Interviewer: What surface does this antibody Fv cover?

Designer: A patch of loops and short strands on the RCK C-terminal domain of the Trk system potassium uptake protein TrkA homolog from Methanothermobacter thermautotrophicus. The complex structures, and the binding effects judged from them, are all computed rather than measured.

Interviewer: The target sequence is: ADLIVLGHGDAEILDMEIRSSKVVGKRVGDVSPTDKYIIVAIYNNGDLIIPQPDMVLERGTKVSVLVKTDAVKEATRRFTG

The starting design is: VH: EVKLLESGPGLVAPSESLSITCTISGFSVSANVISWIRQPPGKGLEWLGVIYTDGSTYFNSLFKSRLSITRDNSKSQVFLEMDSLQTDDTAMYYCAKLGIAPDSKYWGQGTSVTVSS VL: EIVMTQSPKFMSTSIGDRVNITCKATQNVGGVVTWYQQKPGQSPQALIFLASNRYTGVPARFTGSGSGTDFTLTINNVKSEDLADYFCLQLDNMPYTFGSGTKLEIK

Predicted starting complex, target first:
């Protein structure tokens, strides 16, 4: 994923498939944003969806997450298990 | 095989309460979002509310003060309670797994509720 | 709350025809629309998710299109088993809302 740098910090965009029970079945607004990451896109079959707070995160959907570089492993575990 | 099956009282007197049970097999109730929907005779579908995986709920504002949705994960059941029924609450009531994922497509067969004076 | 308005409300068609059913949202719902078929006496059956993706087992003659506020379900080469009510559903914003419905009859 491309690296996006804002405010002189390092961040990455991670493309992930949602599998973790920690986020499955919760609303976007209940799991994002945090001080470490934000969900910036949801994809299905190549269709881009701009996340809305009330949308439910479901097992098997793909997301793009902007994450601080030092939180990549933590975020990966939280979304993919 | 995924199945959702609604079970309810059939007939309810006006001003009484409704209790419907959705029994689910083939997936975990604690890992899935379950919605309740109703369909008055000859009319369209009305979304009533949802229970999320953490047990929190959201209700359609038209019904909000009358609804309760709960679950029992050990029995694989989701419950709909509705208070103060009137004749226009007569409908087929469904539980369903709604969503944007390819497997978010399962509906129960529905249970008919008639509110009669 | 987002209102989903379908048209036409009723349609009578012949086997082999092409039918378009539209669903219009009062607000932008992106592509987060599902289409359902409800045959007489049955519960709804899912046809299309995310505006354009067929569920497994849905015949290719059913196609979905649109984004934003305007969505279309197209039935190509209508068959007798397509006699049903058709509904859209938006899943973009709570409360979820169903379209007003379209009854399709076969001549």
């Amino acid at each position: 994923a491309d690296l996006i740098v804002l405010g002189h910090g390092d961040a990455e965009i991670l493309d992930m498939e949602i599998r973790s029970s920690k986020v499955v079945g919760k609303r976007v607004g209940d799991v994002s944003p945090t001080d470490k990451y934000i969900i910036v896109a949801i994809y299905n079959n190549g269709d881009l969806i701009i996340p809305q707070p009330d949308m439910v995160l479901e097992r098997g959907t793909k997301v793009s997450v902007l994450v601080k570089t030092d939180a990549v492993k933590e975020a990966t575990r939280r979304f993919t298990g | 095989e995924v199945k959702l099956l609604e079970s309810g009282p059939g007939l309810v007197a006006p001003s009484e309460s409704l209790s419907i049970t959705c029994t689910i097999s083939g997936f975990s109730v604690s890992a899935n979002v379950i919605s309740w929907i109703r369909q008055p005779p000859g009319k369209g579908l009305e979304w009533l509310g949802v229970i999320y995986t953490d047990g929190s709920t959201y209700f359609n504002s038209l019904f909000k003060s009358r609804l309760s949705i709960t679950r029992d994960n050990s029995k694989s059941q989701v419950f709909l309670e509705m208070d103060s029924l009137q004749t226009d609450d007569t409908a087929m009531y469904y539980c369903a797994k709604l969503g944007i994922a390819p497997d978010s497509k399962y509906w129960g067969q529905g249970t008919s509720v008639t509110v009669s004076s | 709350e987002i209102v989903m308005t379908q048209s036409p409300k009723f349609m009578s068609t012949s086997i082999g025809d092409r039918v378009n059913i539209t669903c219009k949202a009062t607000q932008n719902v992106g592509g987060v629309v599902t289409w359902y078929q409800q045959k007489p006496g049955q519960s709804p059956q899912a046809l299309i998710f995310l505006a354009s993706n067929r569920y497994t087992g849905v015949p290719a003659r059913f196609t979905g299109s649109g984004s934003g506020t305007d969505f279309t379900l197209t039935i190509n080469n209508v068959k007798s088993e397509d006699l049903a009510d058709y509904f859209c559903l938006q899943l973009d914003n709570m409360p979820y809302t169903f379209g007003s419905g379209t009854k399709l009859e076969i001549k």

With each chain numbered sequentially, what meets what?

Designer: The heavy chain covers the target's Val24 to Arg27 loop and Val56, with CDR-H3 reaching Asn44 and Glu58. The light chain meets target Asn44, Asn45, Ile49 and Asp54. This design begins as the current lead.

Interviewer: Would heavy Y58D with light N93E bind better or worse?

Designer: Worse, by prediction. Heavy Tyr58 in CDR-H2 grazes target Arg27, and light Asn93 in CDR-L3 grazes target Asp54. The variant has no reliable pose. A glutamate near Asp54 may be repelled, but the two edits cannot be separated.

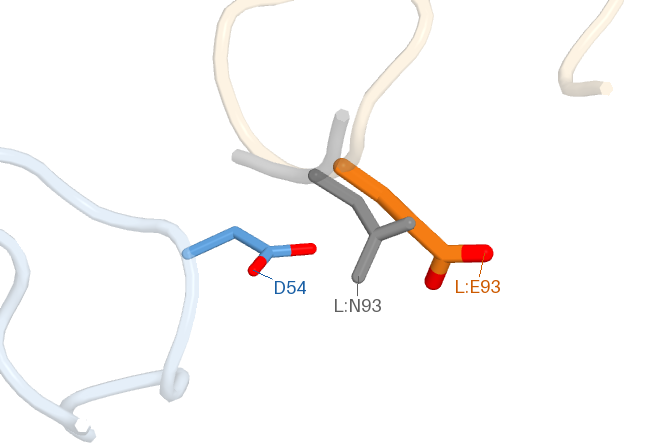
Light N93E is laid onto the lead's pose near target Asp54, with the old side chain gray, the new one orange and the target blue. Throughout, dashed lines are the polar contacts of just the one model drawn; the discussion ignores those that don't recur across predictions.

Interviewer: Does heavy L98N sacrifice binding strength?

Designer: Yes, predicted strength falls. Heavy Leu98 in CDR-H3 has no consistent target contact, and the variant's placement is uncertain, so contacts don't explain it. Perhaps leucine supports the loop's shape.

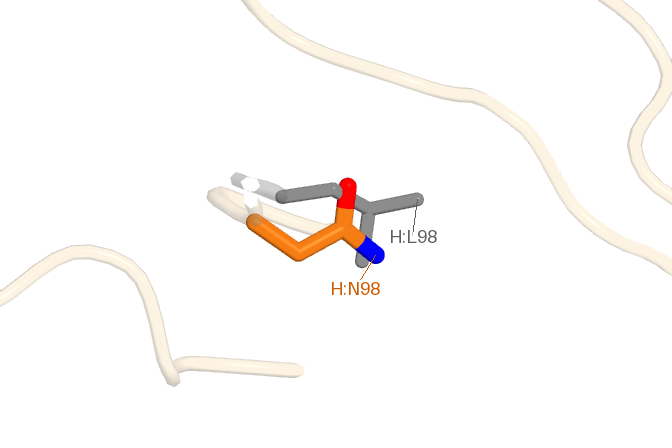
Heavy L98N is shown with no target residue close enough to draw.

Interviewer: Is heavy I100L harmful or helpful?

Designer: Harmful, the prediction suggests. The backbone of heavy Ile100 in CDR-H3 hydrogen-bonds to target Asn44 and Glu58, while leucine gives no dependable pose. Isoleucine branches closer to the backbone, and that shape may help position those bonds.

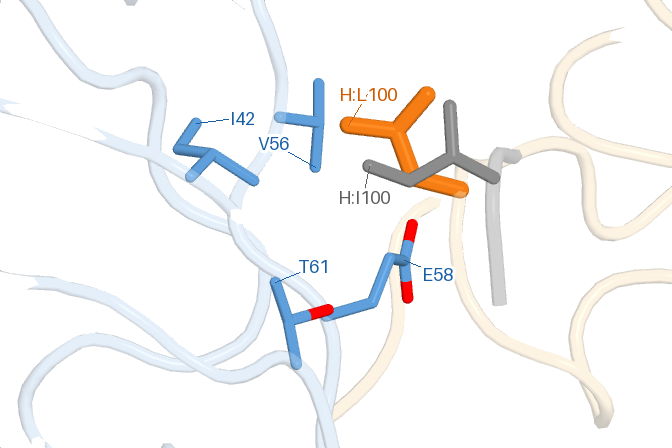
Heavy I100L is shown with target Ile42, Val56, Glu58 and Thr61.

Interviewer: Is the design with heavy Y52A and heavy G99Y worse at binding than the current lead?

Designer: Yes, it's modelled as worse, with no settled pose. Heavy Tyr52 in CDR-H2 rests against target Arg27 and Val56, and alanine removes its ring. Heavy Gly99 in CDR-H3 just reaches target Glu58, where tyrosine might crowd the loop. Either could be responsible.

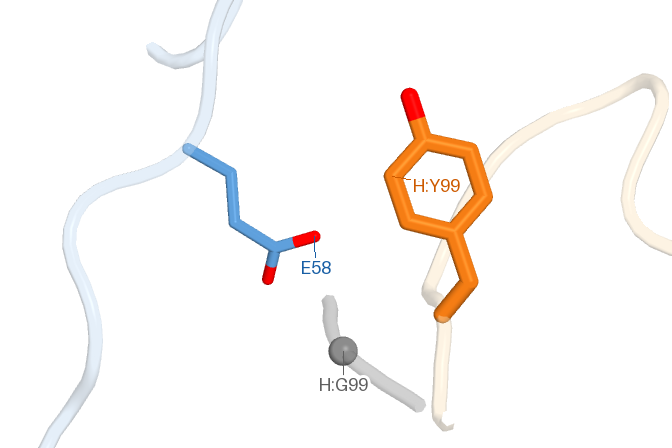
Heavy G99Y is overlaid on the lead's pose beside target Glu58.

Interviewer: Is the interaction likely to be reinforced by light M94R?

Designer: No, it's predicted to be undermined. Light Met94 in CDR-L3 lies against target Asp54 and hydrogen-bonds to it through its own backbone. Arginine offers a complementary charge, yet no convincing pose emerges. Methionine's fit may matter more than charge pairing.

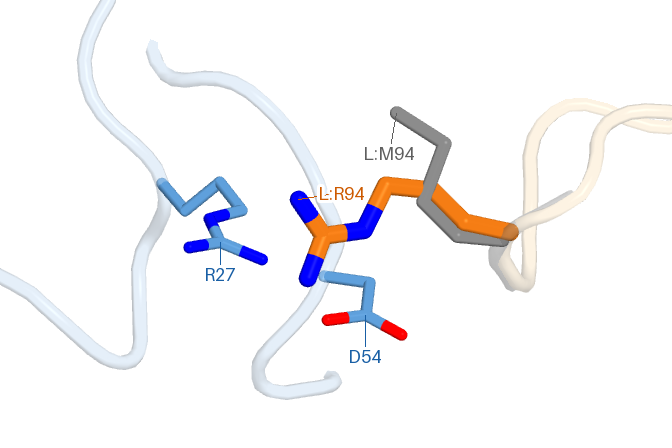
Light M94R is overlaid on the lead's pose with target Arg27 and Asp54.

Interviewer: Would heavy T53Y disrupt binding?

Designer: Yes, computed binding suffers. Heavy Thr53 in CDR-H2 hydrogen-bonds to the backbone of target Val24 and sits against Gly25. The tyrosine design cannot be placed reliably, and its ring is probably too large for so close an approach.

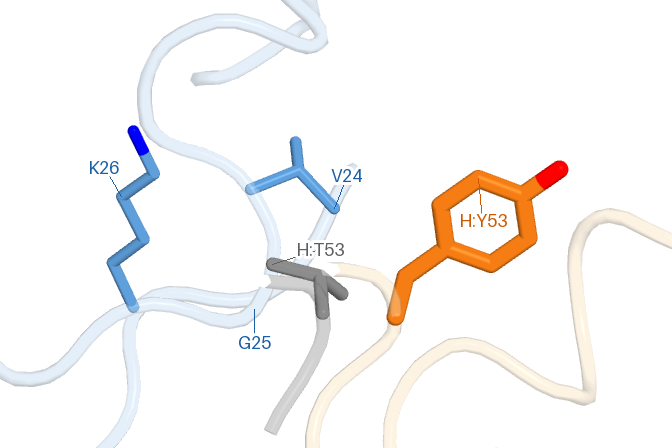
Heavy T53Y is overlaid on the lead's pose by target Val24, Gly25 and Lys26.

Interviewer: Would heavy Y52D with heavy I100K bind better or worse than the current lead?

Designer: Worse, as modelled, and without a trustworthy pose. Aspartate removes the ring covering target Arg27 and Val56, while lysine replaces the isoleucine whose backbone holds target Asn44 and Glu58. Burying either charge could be costly, though neither edit is isolated.

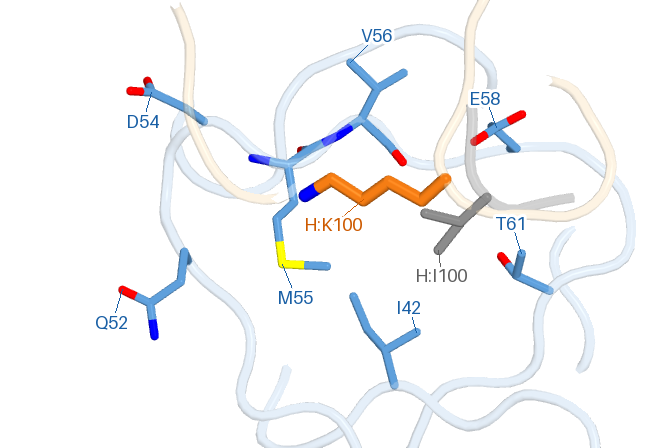
Heavy I100K is overlaid on the lead's pose among target residues including Ile42, Val56 and Glu58.

Interviewer: Does heavy T53D with light M94R sacrifice binding strength?

Designer: Yes, expected strength drops, and the pose is unresolved. The arginine near target Asp54 is already unfavorable alone. Aspartate removes the threonine hydroxyl facing target Val24, but its share of the loss is unknown.

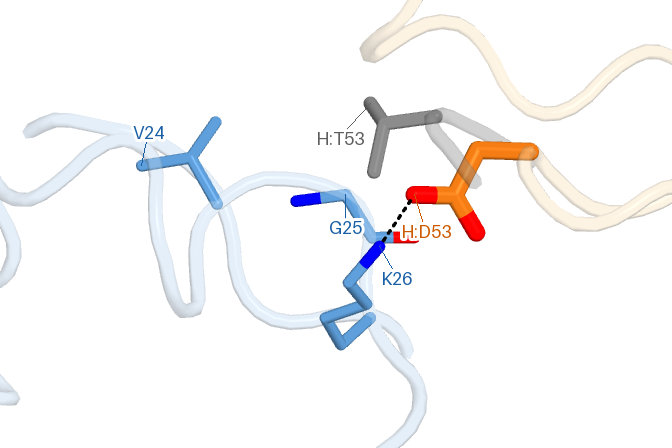
Heavy T53D is shown with target Val24, Gly25 and Lys26.

Interviewer: Is heavy Y58Q harmful or helpful?

Designer: Apparently neither, as predicted binding is about the same. Tyrosine's glancing contact with target Arg27 becomes a hydrogen bond from glutamine. That bond may only repay the cost of displacing water. The current lead keeps tyrosine.

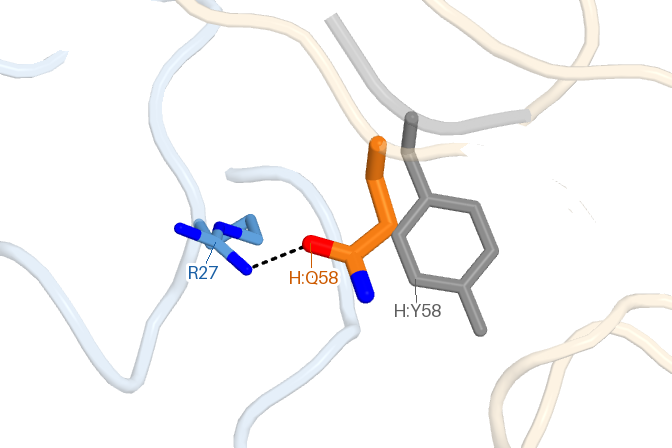
Heavy Y58Q is shown beside target Arg27.

Interviewer: Is the heavy A101T design worse at binding than the current lead?

Designer: No, it's predicted to be better, and it becomes the current lead. Heavy Ala101 in CDR-H3 leans on target Glu58. Threonine keeps that packing and adds a hydrogen bond, its hydroxyl being a natural partner for a carboxylate. Heavy Asp103 also no longer holds its negative charge close to Glu58, which may help.

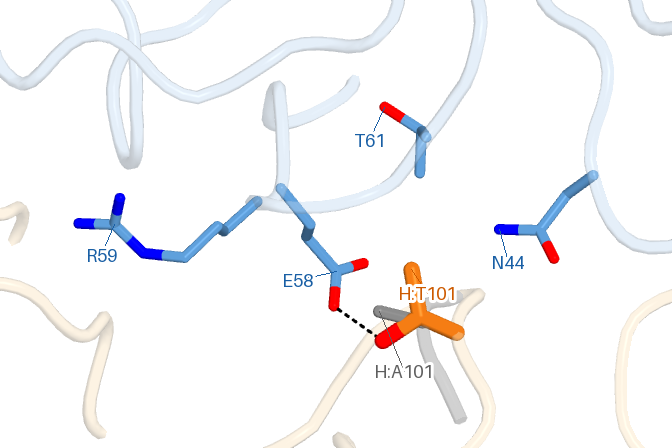
Heavy A101T is shown with target Asn44, Glu58, Arg59 and Thr61.

Interviewer: Are heavy D54W and heavy S104N together likely to reinforce the interaction?

Designer: No, it's predicted to be badly undermined. Heavy Asp54 in CDR-H2 brushes target Lys26, and heavy Ser104 in CDR-H3 hydrogen-bonds to target Glu58. With no clear pose for the variant, tryptophan's bulk, the lost charge and a disturbed serine bond all remain possible causes.

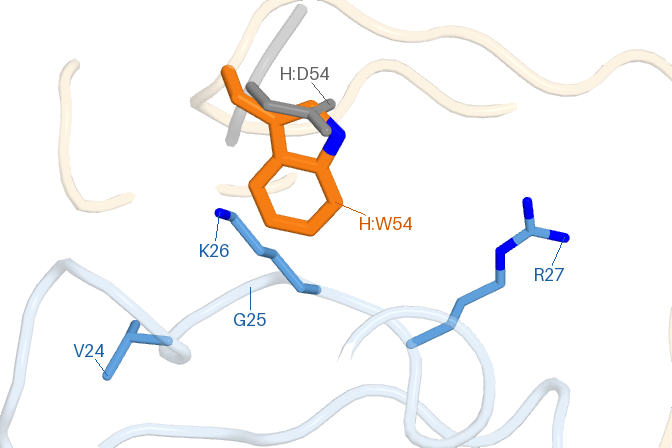
Heavy D54W is overlaid on the lead's pose along target Val24 to Arg27.

Interviewer: Would heavy D54G with light L50V disrupt binding?

Designer: Yes, severely in the prediction, leaving no credible pose. Glycine removes the acid near target Lys26. Light Leu50 in CDR-L2 nestles against target Asn44 and Ile49, which the shorter valine may fail to reach. The blame could lie with either or both.

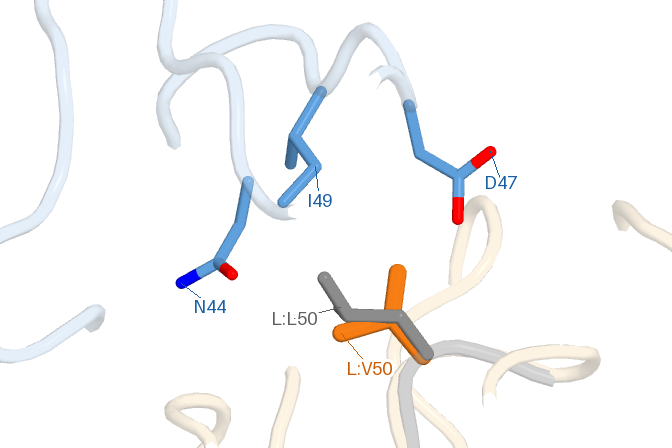
Light L50V is overlaid on the lead's pose with target Asn44, Asp47 and Ile49.

Interviewer: Would heavy T53S with light N93S bind better or worse?

Designer: Far worse, by prediction, and its placement is doubtful. In the current lead, heavy Thr53 hydrogen-bonds to the backbone of target Val24 and Gly25 and presses on Gly25. Serine keeps the hydroxyl but lacks the methyl that may steady it. Light Asn93 only skims target Asp54, but its replacement could contribute too.

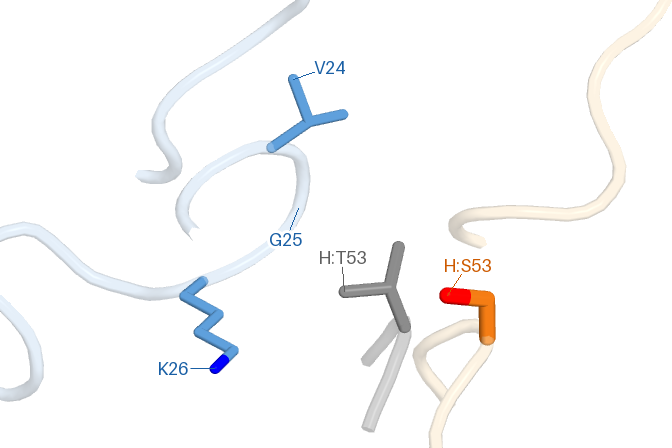
Heavy T53S is overlaid on the lead's pose by target Val24, Gly25 and Lys26.

Interviewer: Does light V32W sacrifice binding strength?

Designer: Yes, modelled strength falls sharply. Light Val32 in CDR-L1 makes faint contact with target Ile49 and Met55. Those neighbors are hydrophobic, yet tryptophan yields no reliable pose, which suggests too little room for its rings.

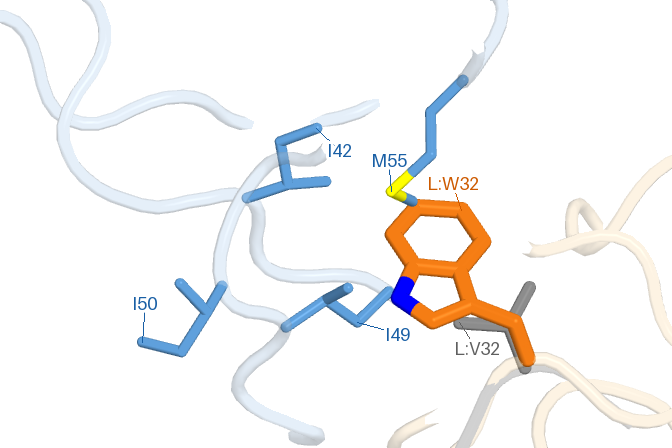
Light V32W is overlaid on the lead's pose with target Ile42, Ile49, Ile50 and Met55.

Interviewer: Is heavy V33M with light D92L harmful or helpful?

Designer: Very harmful, as computed, with the pose left uncertain. Heavy Val33 in CDR-H1 fits against target Gly25 and Val56, where methionine may be too long. Light Asp92 in CDR-L3 borders target Gln52, Asp54 and Met55, a partly polar spot that may not suit leucine. Their effects are entangled.

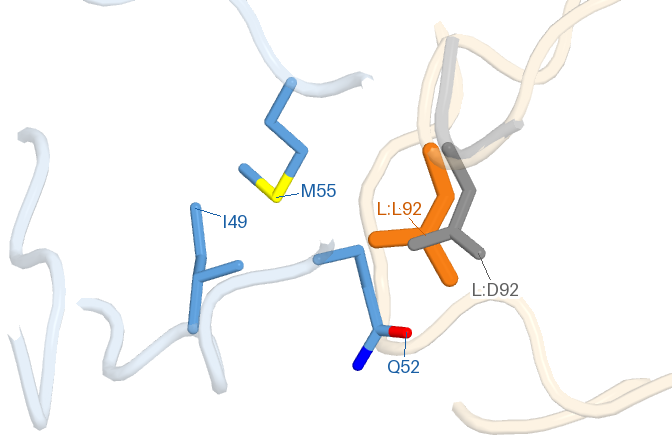
Light D92L is shown with target Ile49, Gln52 and Met55.

Interviewer: Is the light D92N design worse at binding than the current lead?

Designer: No, its predicted binding is better, so this edit joins heavy A101T in the current lead. Asparagine makes the same faint contacts with target Gln52, Asp54 and Met55, so contacts don't explain the gain. It plausibly eases repulsion from target Asp54 while preserving size and polarity.

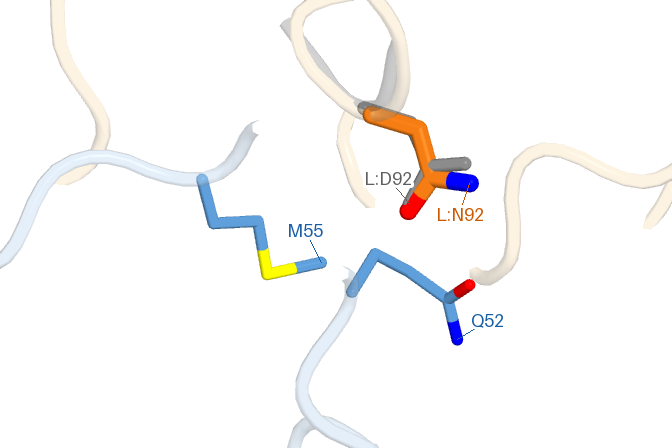
Light D92N is shown with target Gln52 and Met55.

Interviewer: Is heavy T101K likely to reinforce the interaction?

Designer: No, it's expected to weaken it, so threonine stays. Lysine still lies against target Glu58 and gains a hydrogen bond to the backbone of target Gly60. However, its bond to Glu58 comes from its own backbone, and light Asn53 loses its packing against target Asn45. A short hydroxyl side chain seems to fit better than a long, charged one.

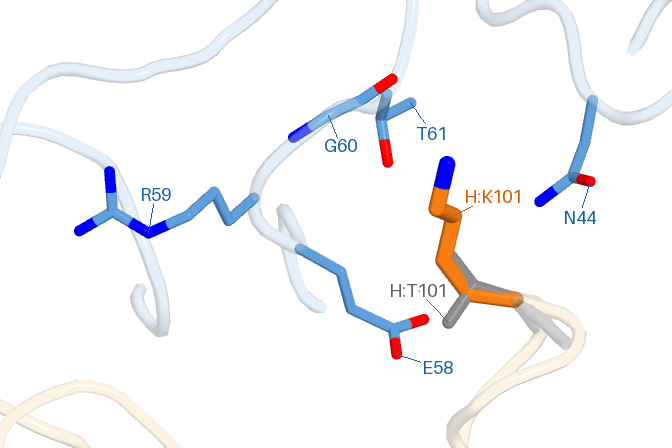
Heavy T101K is shown with target Asn44 and Glu58 to Thr61.

Interviewer: Would heavy P102E with light G31N disrupt binding?

Designer: No, predicted binding improves, and both edits are kept. Light Gly31 in CDR-L1 has no lasting target contact, whereas asparagine hydrogen-bonds to the backbone of target Leu48 in a strand. Heavy Pro102 in CDR-H3 grazes target Asn44, while glutamate makes no consistent contact. The new bond is a plausible cause, but replacing proline could also relax the loop, so neither gets sole credit.

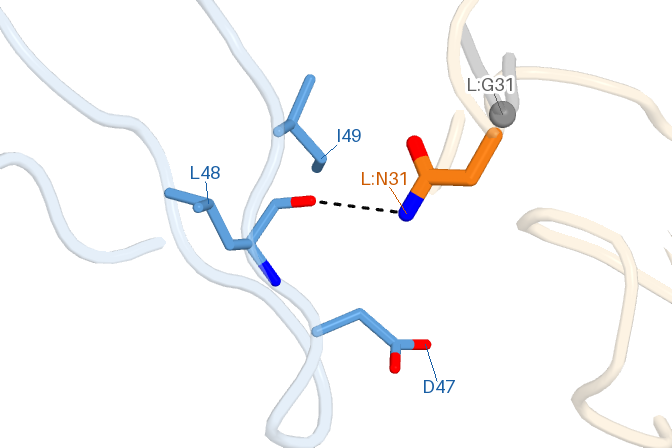
Light G31N is shown with target Asp47, Leu48 and Ile49.

Interviewer: Which design is best overall?

Designer: The one carrying heavy A101T and P102E with light G31N and D92N. It is predicted to bind far better than the start, with a confidently modelled interface. Its sequence is: VH: EVKLLESGPGLVAPSESLSITCTISGFSVSANVISWIRQPPGKGLEWLGVIYTDGSTYFNSLFKSRLSITRDNSKSQVFLEMDSLQTDDTAMYYCAKLGITEDSKYWGQGTSVTVSS VL: EIVMTQSPKFMSTSIGDRVNITCKATQNVGNVVTWYQQKPGQSPQALIFLASNRYTGVPARFTGSGSGTDFTLTINNVKSEDLADYFCLQLNNMPYTFGSGTKLEIK

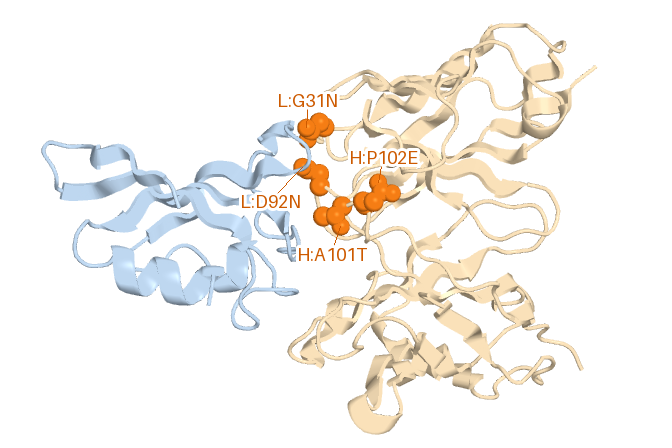
The final complex shows the target in pale blue and the binder in pale orange, with side chains that differ from the start as orange spheres.

Interviewer: What does this target want from a binder?

Designer: The predictions favor compact hydrogen-bond donors around target Glu58, namely heavy Thr101 and Ser104, supported by the backbone of a branched heavy Ile100. At the target's Val24 to Arg27 loop and Val56, they favor keeping the small, branched heavy Val33 and Thr53 and the aromatic heavy Tyr52.

On the light chain, the favored design sets hydrophobic Leu50 against target Asn44 and Ile49, framework Phe49 against target Asn45, and Met94 against target Asp54. Neutral amides do the rest: light Asn31 bonds to the target's Leu48 backbone, light Asn53 bonds to target Asn45 and Asp47, and light Asn92 sits near target Asp54.

The predictions disfavor large rings at heavy 53 and light 32, asparagine at heavy 98, and even leucine at heavy 100. They also disfavor long, positively charged side chains at heavy 101 and light 94, although each faces a target acid.